The target is the acetyl-CoA carboxylase biotin carboxyl carrier protein subunit from a Bacteroidales bacterium.

Target sequence: MEDQFNVNDQEQFVDFVIDNDVYRTTLNKTYKKRKPYEPHNPKKITSFMPGTIQEVFVAPGQEVTATTVLCILEAMKMKNLIFPPYNGVIKAINVTSGQMVPKNFVLIELE

Starting nanobody, numbered sequentially: DVQLQASGGGSVQAGGSLRLSCVASQNISNFLVAGWYRQVPGSQRERVALIQSDSTNFAGSVEGRFTISRDNAKNSIYLQMNNLKPEDSAVYYCRALSTNDYWGQGTQVTVSS

Predicted structure:
């Protein structure tokens, strides 16, 4: 039950990445189970932490740039503005206002 | 901080037009998202129009009848409402989003048959 995006070692787990998933596999003396890593898809914009989608500002077919606010992810009373990682066109919106999402949920997809 | 002042509401017959204005007390060039929302008593506030840079989005019920624009030199955001219908009657609120989320006090639009 594992995907391979980790950088090298067998490892219990390592903090990763933001824009792209980094992976790392290692076994060490306090080995722990690792959940499989899913390959990073740069066209899929995911939540970086659990939270509630407060509002979505874009629609399918819309051209977006690095300064376009896609949506607001509210976590722990903080509003987090979600921007696209690069210019693109919105393919799909997988969330609605008021929806609670876990970490790594696919919020919005670019074409 | 920033104050938004909405104006331009009023009473008009169906088929008429109104232009709403929202003036910010400070420079609006840093606003990432601006827009207009409306609310009738007893309902949730609904989004009417958004503007980000050059992109605009509209609620389906007003598409083709309303336009939104901004004038950074006048620190203003406008909603042009054409071919008004009774179901457009509501209090209209402007909104601007930057590092903070700002709302105007609202302006009443009443459209009679």
């Amino acid at each position: 039950m594992e995907d391979q995006f980790n950088v090298n070692d067998q490892e219990q787990f390592v903090d990763f990445v933001i824009d792209n998933d980094v992976y790392r596999t290692t076994l060490n003396k306090t080995y722990k189970k690792r959940k499989p890593y899913e390959p990073h898809n740069p066209k899929k914009i995911t939540s970086f932490m659990p939270g509630t989608i407060q509002e979505v500002f874009v629609a399918p077919g819309q051209e977006v740039t690095a300064t376009t606010v896609l949506c607001i992810l509210e976590a722990m009373k903080m509003k987090n503005l979600i921007f696209p990682p690069y210019n693109g066109v919105i393919k799909a919106i997988n969330v609605t206002s008021g929806q609670m999402v876990p970490k790594n949920f696919v919020l919005i997809e670019l074409e | 901080d920033v104050q938004l002042q909405a104006s331009g509401g009023g009473s008009v017959q169906a088929g008429g037009s109104l232009r709403l204005s929202c003036v910010a007390s400070q420079n609006i060039s840093n606003f990432l998202v601006a827009g207009w929302y409306r609310q009738v008593p007893g309902s949730q506030r609904e989004r009417v129009a958004l503007i980000q840079s050059d992109s605009t989005n509209f609620a389906g019920s007003v598409e083709g009848r309303f336009t939104i624009s901004r004038d950074n030199a006048k620190n203003s955001i406008y909603l042009q409402m054409n071919n008004l219908k009774p179901e457009d009657s509501a209090v209209y609120y402007c909104r601007a989003l930057s590092t903070n989320d700002y709302w105007g006090q609202g302006t009443q639009v009443t459209v009679s048959s």

All structures and binding outcomes here are computational predictions, and none has been measured.

## Variant 1

The first changes are p.Ser53Ile/p.Leu97Phe/p.Asp101Gln. In the starting nanobody, which serves as the parent, CDR3's Leu97 packs against target Phe57 and Asp101 forms a salt bridge with target Lys79, while CDR2's Ser53 has no stable contact. The variant is predicted to be very harmful. Phe97 additionally reaches target Ile72 and Ile53 grazes target Thr67, but uncharged Gln101 merely rests against the lysine. The lost charge pair may outweigh the extra packing.

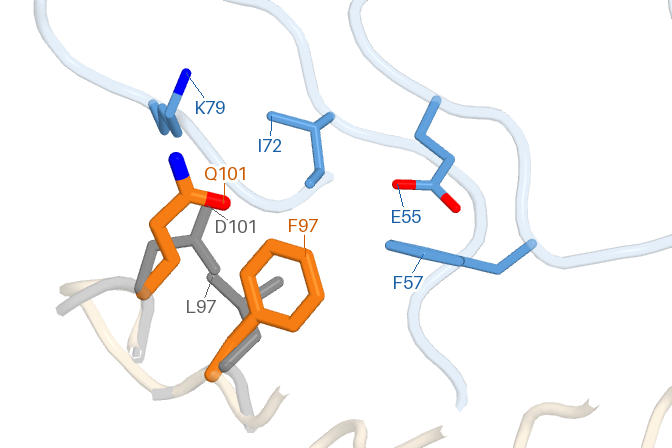
p.Leu97Phe/p.Asp101Gln near target Phe57, Ile72 and Lys79, with the parent laid onto the new pose (old side chains gray, new orange, target blue). Here and below, any dashes link polar atoms that lie close in one sampled model; only those that persist from model to model count as bonds in the text.

## Variant 2

Next, p.Arg95Pro/p.Leu97Val alters CDR3's salt bridge to target Glu55 and its contact with target Phe57. This pair is predicted to be severely harmful, and no reliable pose emerges. Proline cannot pair with glutamate and may distort the backbone, while valine has less reach than leucine.

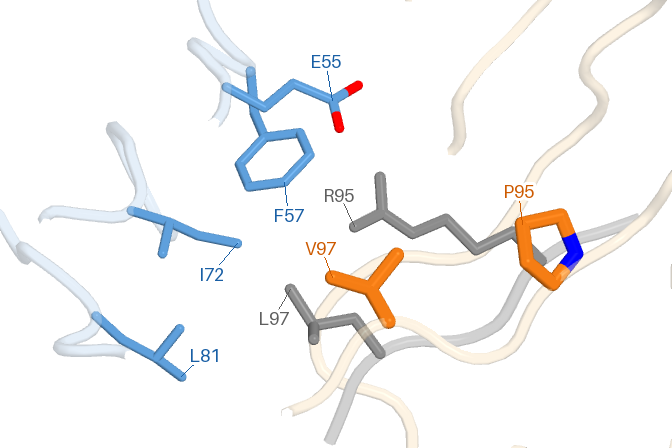
p.Arg95Pro/p.Leu97Val on the parent's pose, near target Glu55 and Phe57.

## Variant 3

In p.Leu50Gly/p.Gln52Lys/p.Leu97Asn, both original leucines touch target Phe57. CDR2's Gln52 lies against target Thr68 and Val69 and hydrogen-bonds to the latter's backbone. The changes are predicted to be highly harmful, leaving the binder without a convincing placement. Stripping two hydrophobic partners from one aromatic ring is a plausible cause.

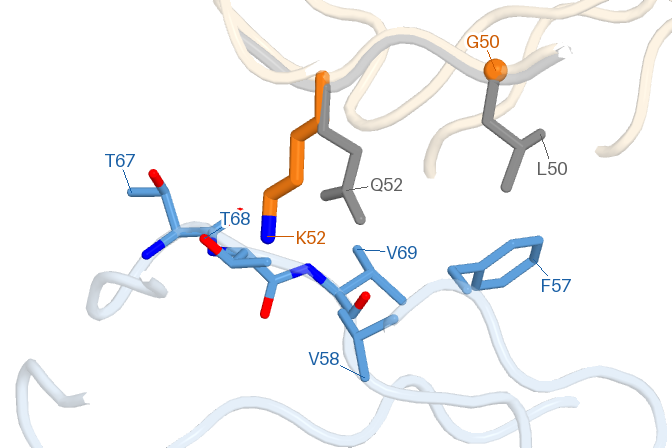
p.Leu50Gly/p.Gln52Lys on the parent's pose, near target Phe57, Thr68 and Val69.

## Variant 4

With p.Leu32Tyr/p.Ser55Gly, attention moves to CDR1's Leu32, which covers target Val69 and Phe83, and CDR2's Ser55, which brushes target Gln62 and Glu63. The result is predicted to be harmless, without a gain, so the parent stays. Tyr32 extends to target Leu81, and binder residues 53 and 54 gain hydrogen bonds. However, Gly55 makes no contact and Gln52 loses its packing on target Val69, so the effects may cancel.

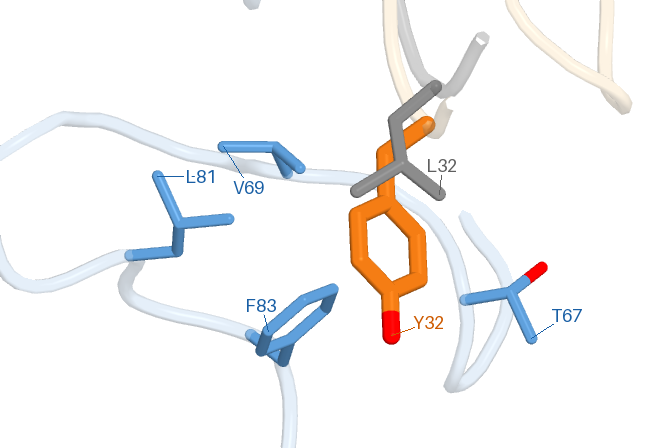
p.Leu32Tyr beside target Val69, Leu81 and Phe83.

## Variant 5

The pair p.Leu32Tyr/p.Ser53Asp again replaces the leucine over target Val69 and Phe83, this time along with the unengaged Ser53. It is predicted to be helpful and becomes the parent. Tyr32 spreads across target Thr67, Val69, Leu81 and Phe83, and Asp53 hydrogen-bonds to target Thr68. A broad ring on a hydrophobic patch and a carboxylate beside threonine both seem well matched, though their shares cannot be separated.

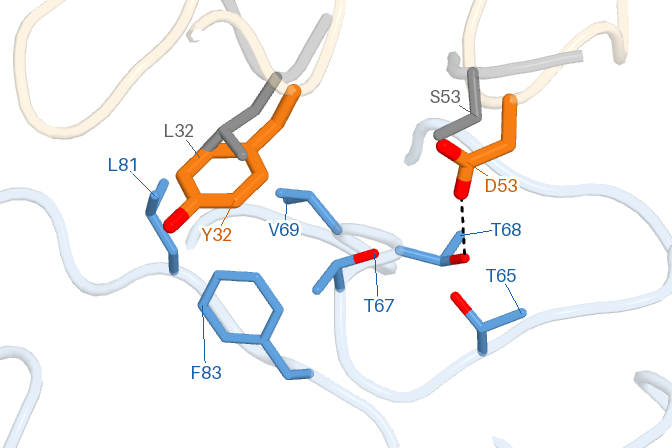
p.Leu32Tyr/p.Ser53Asp among target Thr67, Thr68, Val69, Leu81 and Phe83.

## Variant 6

Three contacts are involved in p.Val33Asp/p.Leu50Ile/p.Ser55Arg: CDR1's Val33 touches target Phe57 and Val69, Leu50 touches Phe57, and Ser55 now rests on target Gln62. The combination is predicted to be very harmful, and its pose is uncertain. Aspartate at 33 is a likely culprit, since burying a charge against nonpolar side chains is costly.

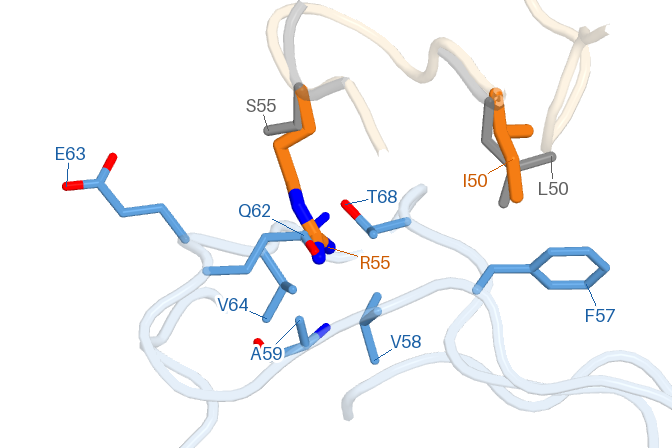
p.Leu50Ile/p.Ser55Arg on the parent's pose, near target Phe57, Gln62 and Glu63.

## Variant 7

Here p.Tyr32Glu/p.Leu50Glu replaces the ring over the target's Val69 patch and the leucine against target Phe57. The prediction is that this is strongly harmful. Both glutamates retain some packing, but Glu50 sits near the like-charged target Glu55. That residue loses its hydrogen bond to framework Tyr37 and its salt bridge to framework Arg47, suggesting that repulsion disrupts the polar network.

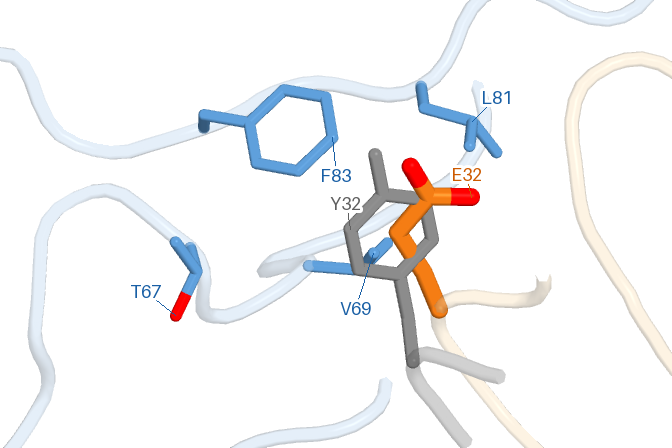
p.Tyr32Glu beside target Val69, Leu81 and Phe83.

## Variant 8

None of the CDR2 residues replaced in p.Asp54Gly/p.Asn57Met/p.Phe58Tyr has a steady hold on the target. The trio is predicted to be helpful and is carried forward as the parent. Only Met57 gains a contact, laying its flexible, nonpolar chain against target Val58. This probably widens the interface, although Gly54 and Tyr58 could contribute through loop shape.

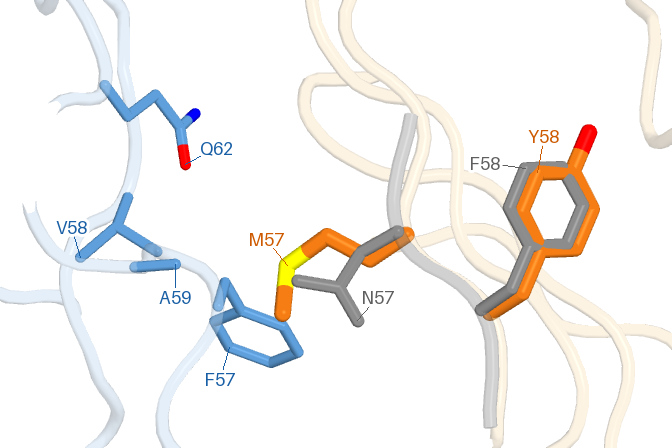
p.Asn57Met/p.Phe58Tyr near target Phe57 and Val58.

## Variant 9

Now comes p.Val33Gln/p.Arg95Ile/p.Thr99Ser. Val33 contacts target Phe57 and Val69, Arg95 pairs with target Glu55 and also leans on Phe57, and CDR3's Thr99 is free. The variant is predicted to be severely harmful and yields no dependable pose. It likely mismatches two sites, putting a polar group against hydrophobic residues and a hydrocarbon beside an acid.

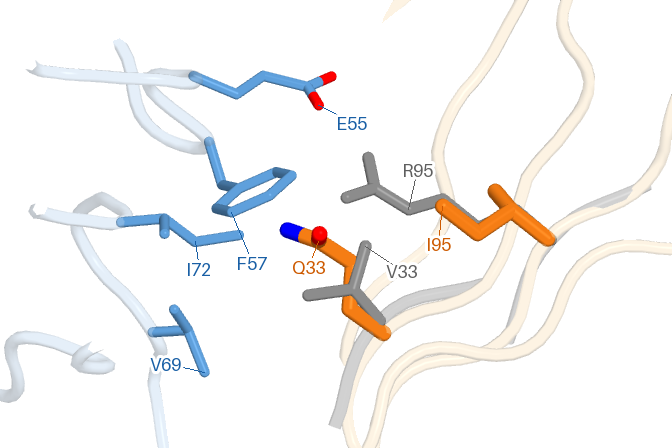
p.Val33Gln/p.Arg95Ile on the parent's pose, near target Glu55, Phe57 and Val69.

## Variant 10

In p.Tyr32Val/p.Ser98Thr, the outgoing tyrosine spans target Thr67, Val69, Leu81 and Phe83, whereas CDR3's Ser98 only skims Leu81. These changes are predicted to be very harmful. Thr98 behaves much like serine, but Val32 reaches only target Val69. Hydrophobic character alone seems insufficient here, because the side chain also needs size.

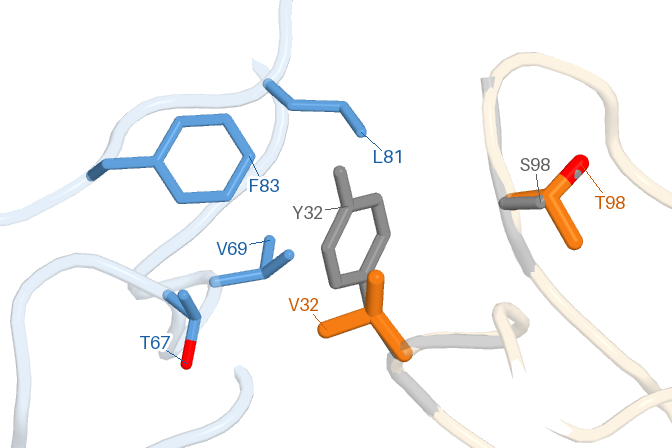
p.Tyr32Val/p.Ser98Thr near target Val69, Leu81 and Phe83.

## Variant 11

The pair p.Gln52Asn/p.Thr99Tyr shortens the amide that contacts target Thr68 and Val69 and enlarges the unengaged residue 99. It is predicted to be harmless but no better, and is not kept. Asn52 hydrogen-bonds to the backbones of target Phe57 and Val69, Asp53 engages target Thr65, Thr67 and Thr68, and Tyr99 grazes target Leu81. These gains may simply offset the glutamine's lost packing.

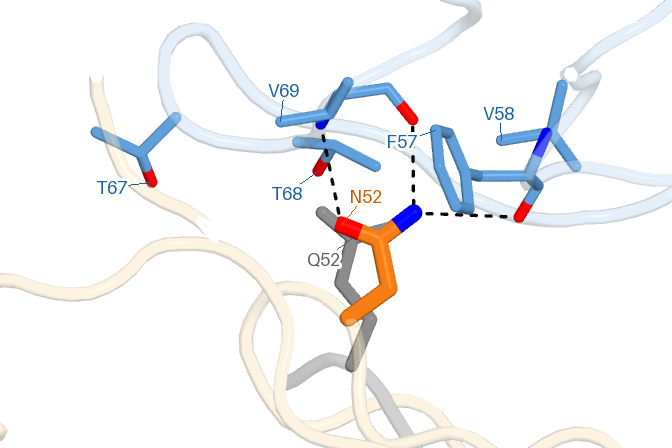
p.Gln52Asn near target Phe57, Thr68 and Val69.

## Variant 12

With p.Gln52Asn/p.Thr56Ile/p.Thr99Tyr, the same two changes join one at CDR2's Thr56, which has no stable target contact. This too is predicted to be harmless, leaving the parent in place. The pose shifts, but the preceding variant's contacts recur and Ile56 finds no partner, so position 56 appears to matter little.

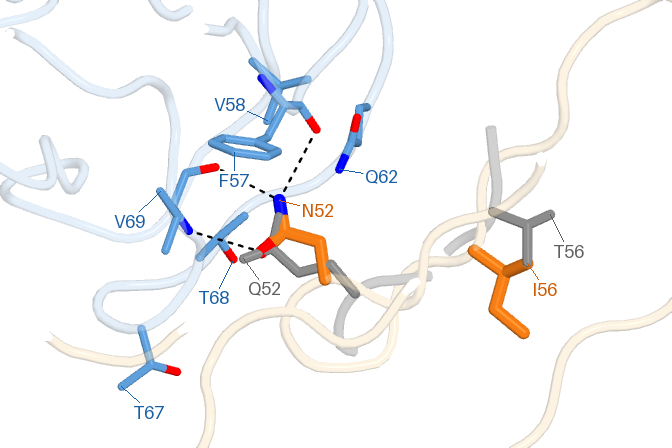
p.Gln52Asn/p.Thr56Ile near target Phe57, Val58 and Val69.

## Variant 13

Next, p.Asp53Ser/p.Ser98Gly alters the hydrogen-bond partner of target Thr68 and a light contact with target Leu81. The outcome is predicted to be harmless, with no advantage to carry forward. Ser53 only brushes target Thr67 and Thr68, Gly98 stays near Leu81, and Leu97 loses a contact with target Ile72. Asp53's hydrogen bond thus seems dispensable in this parent.

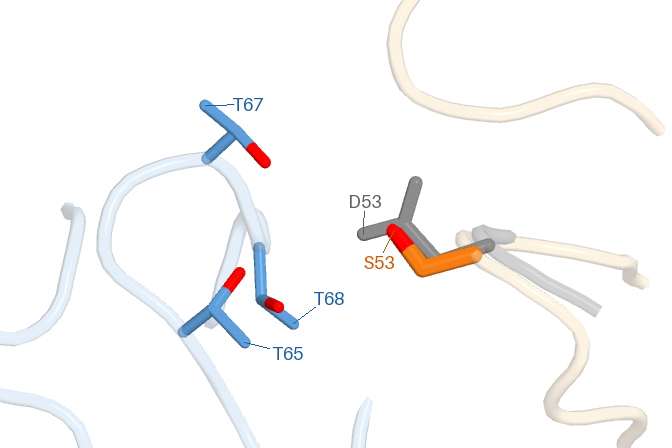
p.Asp53Ser near target Thr65, Thr67 and Thr68.

## Variant 14

The set p.Asp53Thr/p.Arg95Gly/p.Thr99Ala replaces the partner of target Thr68, the arginine on target Glu55 and Phe57, and the free Thr99. It is predicted to be highly harmful. The binder shifts, none of the new residues holds a contact, and Gln52 loses its packing, though Ser55 gains a hydrogen bond to target Gln62. Since positions 53 and 99 have tolerated other changes, losing the arginine is the likeliest cause.

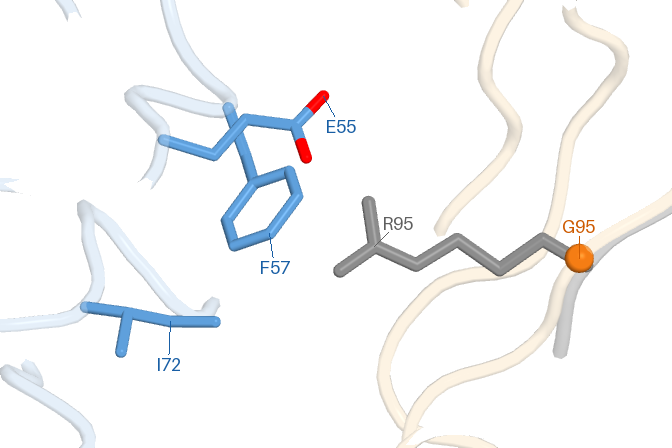
p.Arg95Gly near target Glu55, Phe57 and Ile72.

## Variant 15

In p.Ala34Leu/p.Gln52Asn, CDR1's Ala34 makes no target contact, while Gln52 lies on target Thr68 and Val69. The pair is predicted to be helpful and becomes the parent. In a shifted pose, Asn52 links the backbones of target Phe57 and Val69, and Asp53 bonds to target Thr65, Thr67 and Thr68. Similar contacts brought no net gain in variants 11 and 12, so they do not fully explain the result. Leu34, still without a target contact, may act through the nanobody's internal packing.

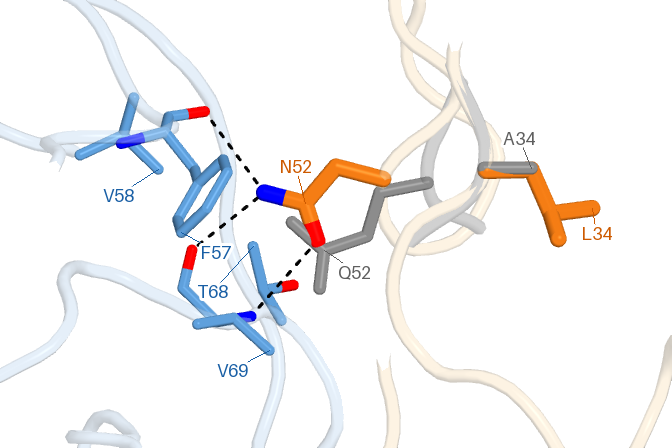
p.Ala34Leu/p.Gln52Asn near target Phe57 and Val69, with the parent laid onto the new pose.

## Variant 16

The changes p.Tyr32Lys/p.Leu97Phe affect the tyrosine now on target Val69, Leu81 and Phe83 and the leucine on target Phe57, Ile72 and Leu81. Together they are predicted to be very harmful. The pose moves and Lys32 loses Leu81, while Phe97 keeps the leucine's partners. Lysine probably covers the nonpolar patch poorly, though Phe97 also appears in variant 1 and may share the blame.

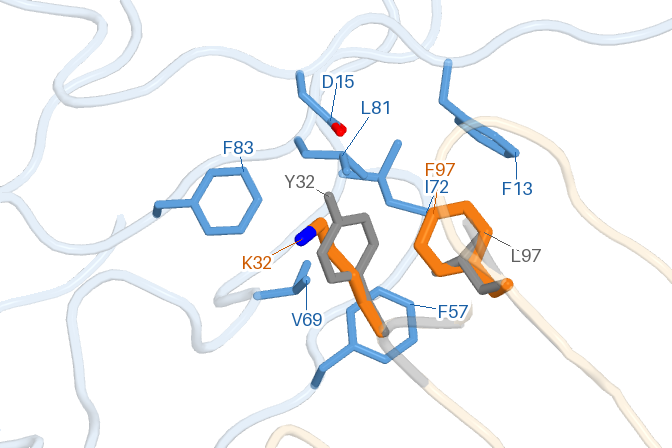
p.Tyr32Lys/p.Leu97Phe near target Phe57, Val69, Leu81 and Phe83, with the parent laid onto the new pose.

## Variant 17

Here p.Tyr32Leu/p.Asn52Trp restores the original residue over target Val69, Leu81 and Phe83 and replaces the amide bonded to the target's backbone. This is predicted to be severely harmful, with no trustworthy pose. Leucine supports a pose in the starting design, so suspicion falls mainly on tryptophan, which is bulky and cannot reproduce the amide's bonding.

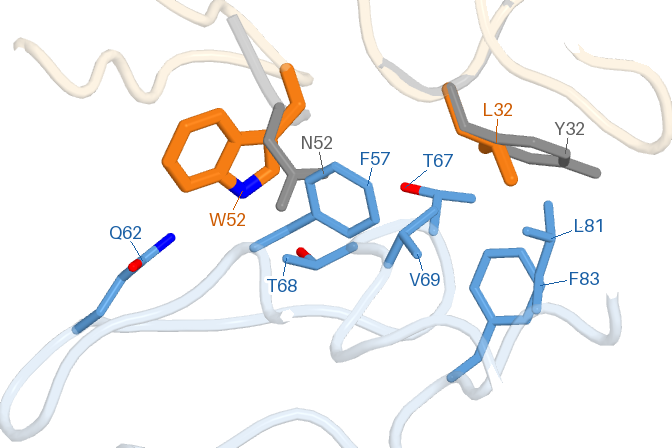
p.Tyr32Leu/p.Asn52Trp on the parent's pose, near target Phe57, Val69 and Phe83.

## Variant 18

In p.Tyr32Arg/p.Val33Ile/p.Thr99Ala, the parent's Tyr32 covers target Val69, Leu81 and Phe83, Val33 meets target Phe57 and Val69, and Thr99 now skims Leu81. The variant is predicted to be harmful. As the pose shifts, Ile33 retains valine's partners and Arg32 bonds to the backbone of target Thr67, but both Arg32 and Ala99 lose Leu81. The new bond apparently cannot make up for reduced hydrophobic coverage.

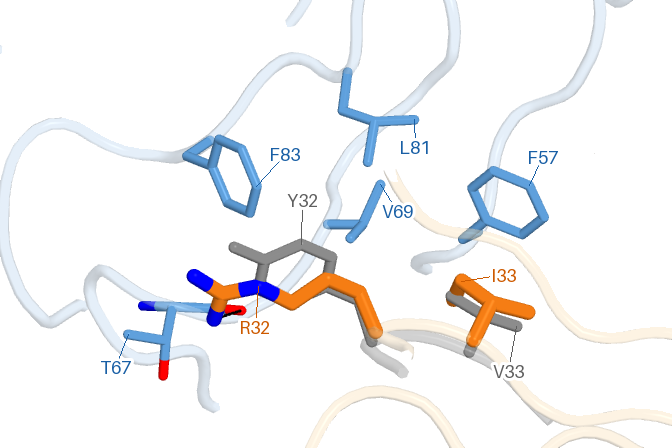
p.Tyr32Arg/p.Val33Ile near target Phe57, Thr67, Val69 and Phe83.

## Variant 19

The set p.Asp53Pro/p.Ser55Ala/p.Arg95Gly replaces the aspartate bonded to three target threonines, the serine near target Gln62 and Glu63, and the arginine paired with target Glu55. It is predicted to be very harmful, and the binder has no well-defined placement. Losing the salt bridge again is a likely reason, and proline may also strain CDR2.

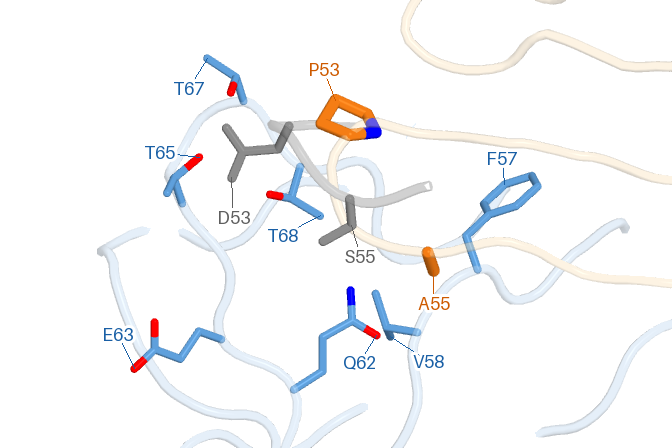
p.Asp53Pro/p.Ser55Ala on the parent's pose, near target Gln62, Thr65, Thr67 and Thr68.

## What the predictions favor

The best design is variant 15, which is predicted to bind far better than the start and has a confidently modelled interface. It carries p.Leu32Tyr/p.Ala34Leu/p.Gln52Asn/p.Ser53Asp/p.Asp54Gly/p.Asn57Met/p.Phe58Tyr.

Final sequence: DVQLQASGGGSVQAGGSLRLSCVASQNISNFYVLGWYRQVPGSQRERVALINDGSTMYAGSVEGRFTISRDNAKNSIYLQMNNLKPEDSAVYYCRALSTNDYWGQGTQVTVSS

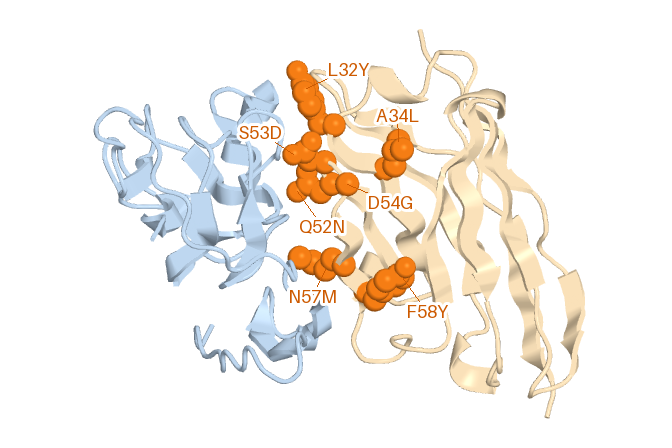
The final complex, with the target pale blue, the binder pale orange and side chains that differ from the start as orange spheres.

The predictions favor a hydrophobic center, with binder Val33, Leu50 and Leu97 around target Phe57, a broad ring such as Tyr32 across target Val69, Leu81 and Phe83, and Met57 against target Val58. Beside it, target Glu55 is held by binder Tyr37, Arg47 and Arg95, and target Lys79 by Asp101. Along the target's threonine-rich loop, an amide at binder position 52 bonds to the backbone, while Asp53 is a suitable but apparently optional partner for the threonines.

Because the changes come in groups, individual effects remain inferences. Still, the predictions argue against replacing Arg95 or Leu97, placing a charged or small residue at 32, a polar one at 33, an acid at 50 or a bulky one at 52. Binder positions 56, 98 and 99 appear more forgiving.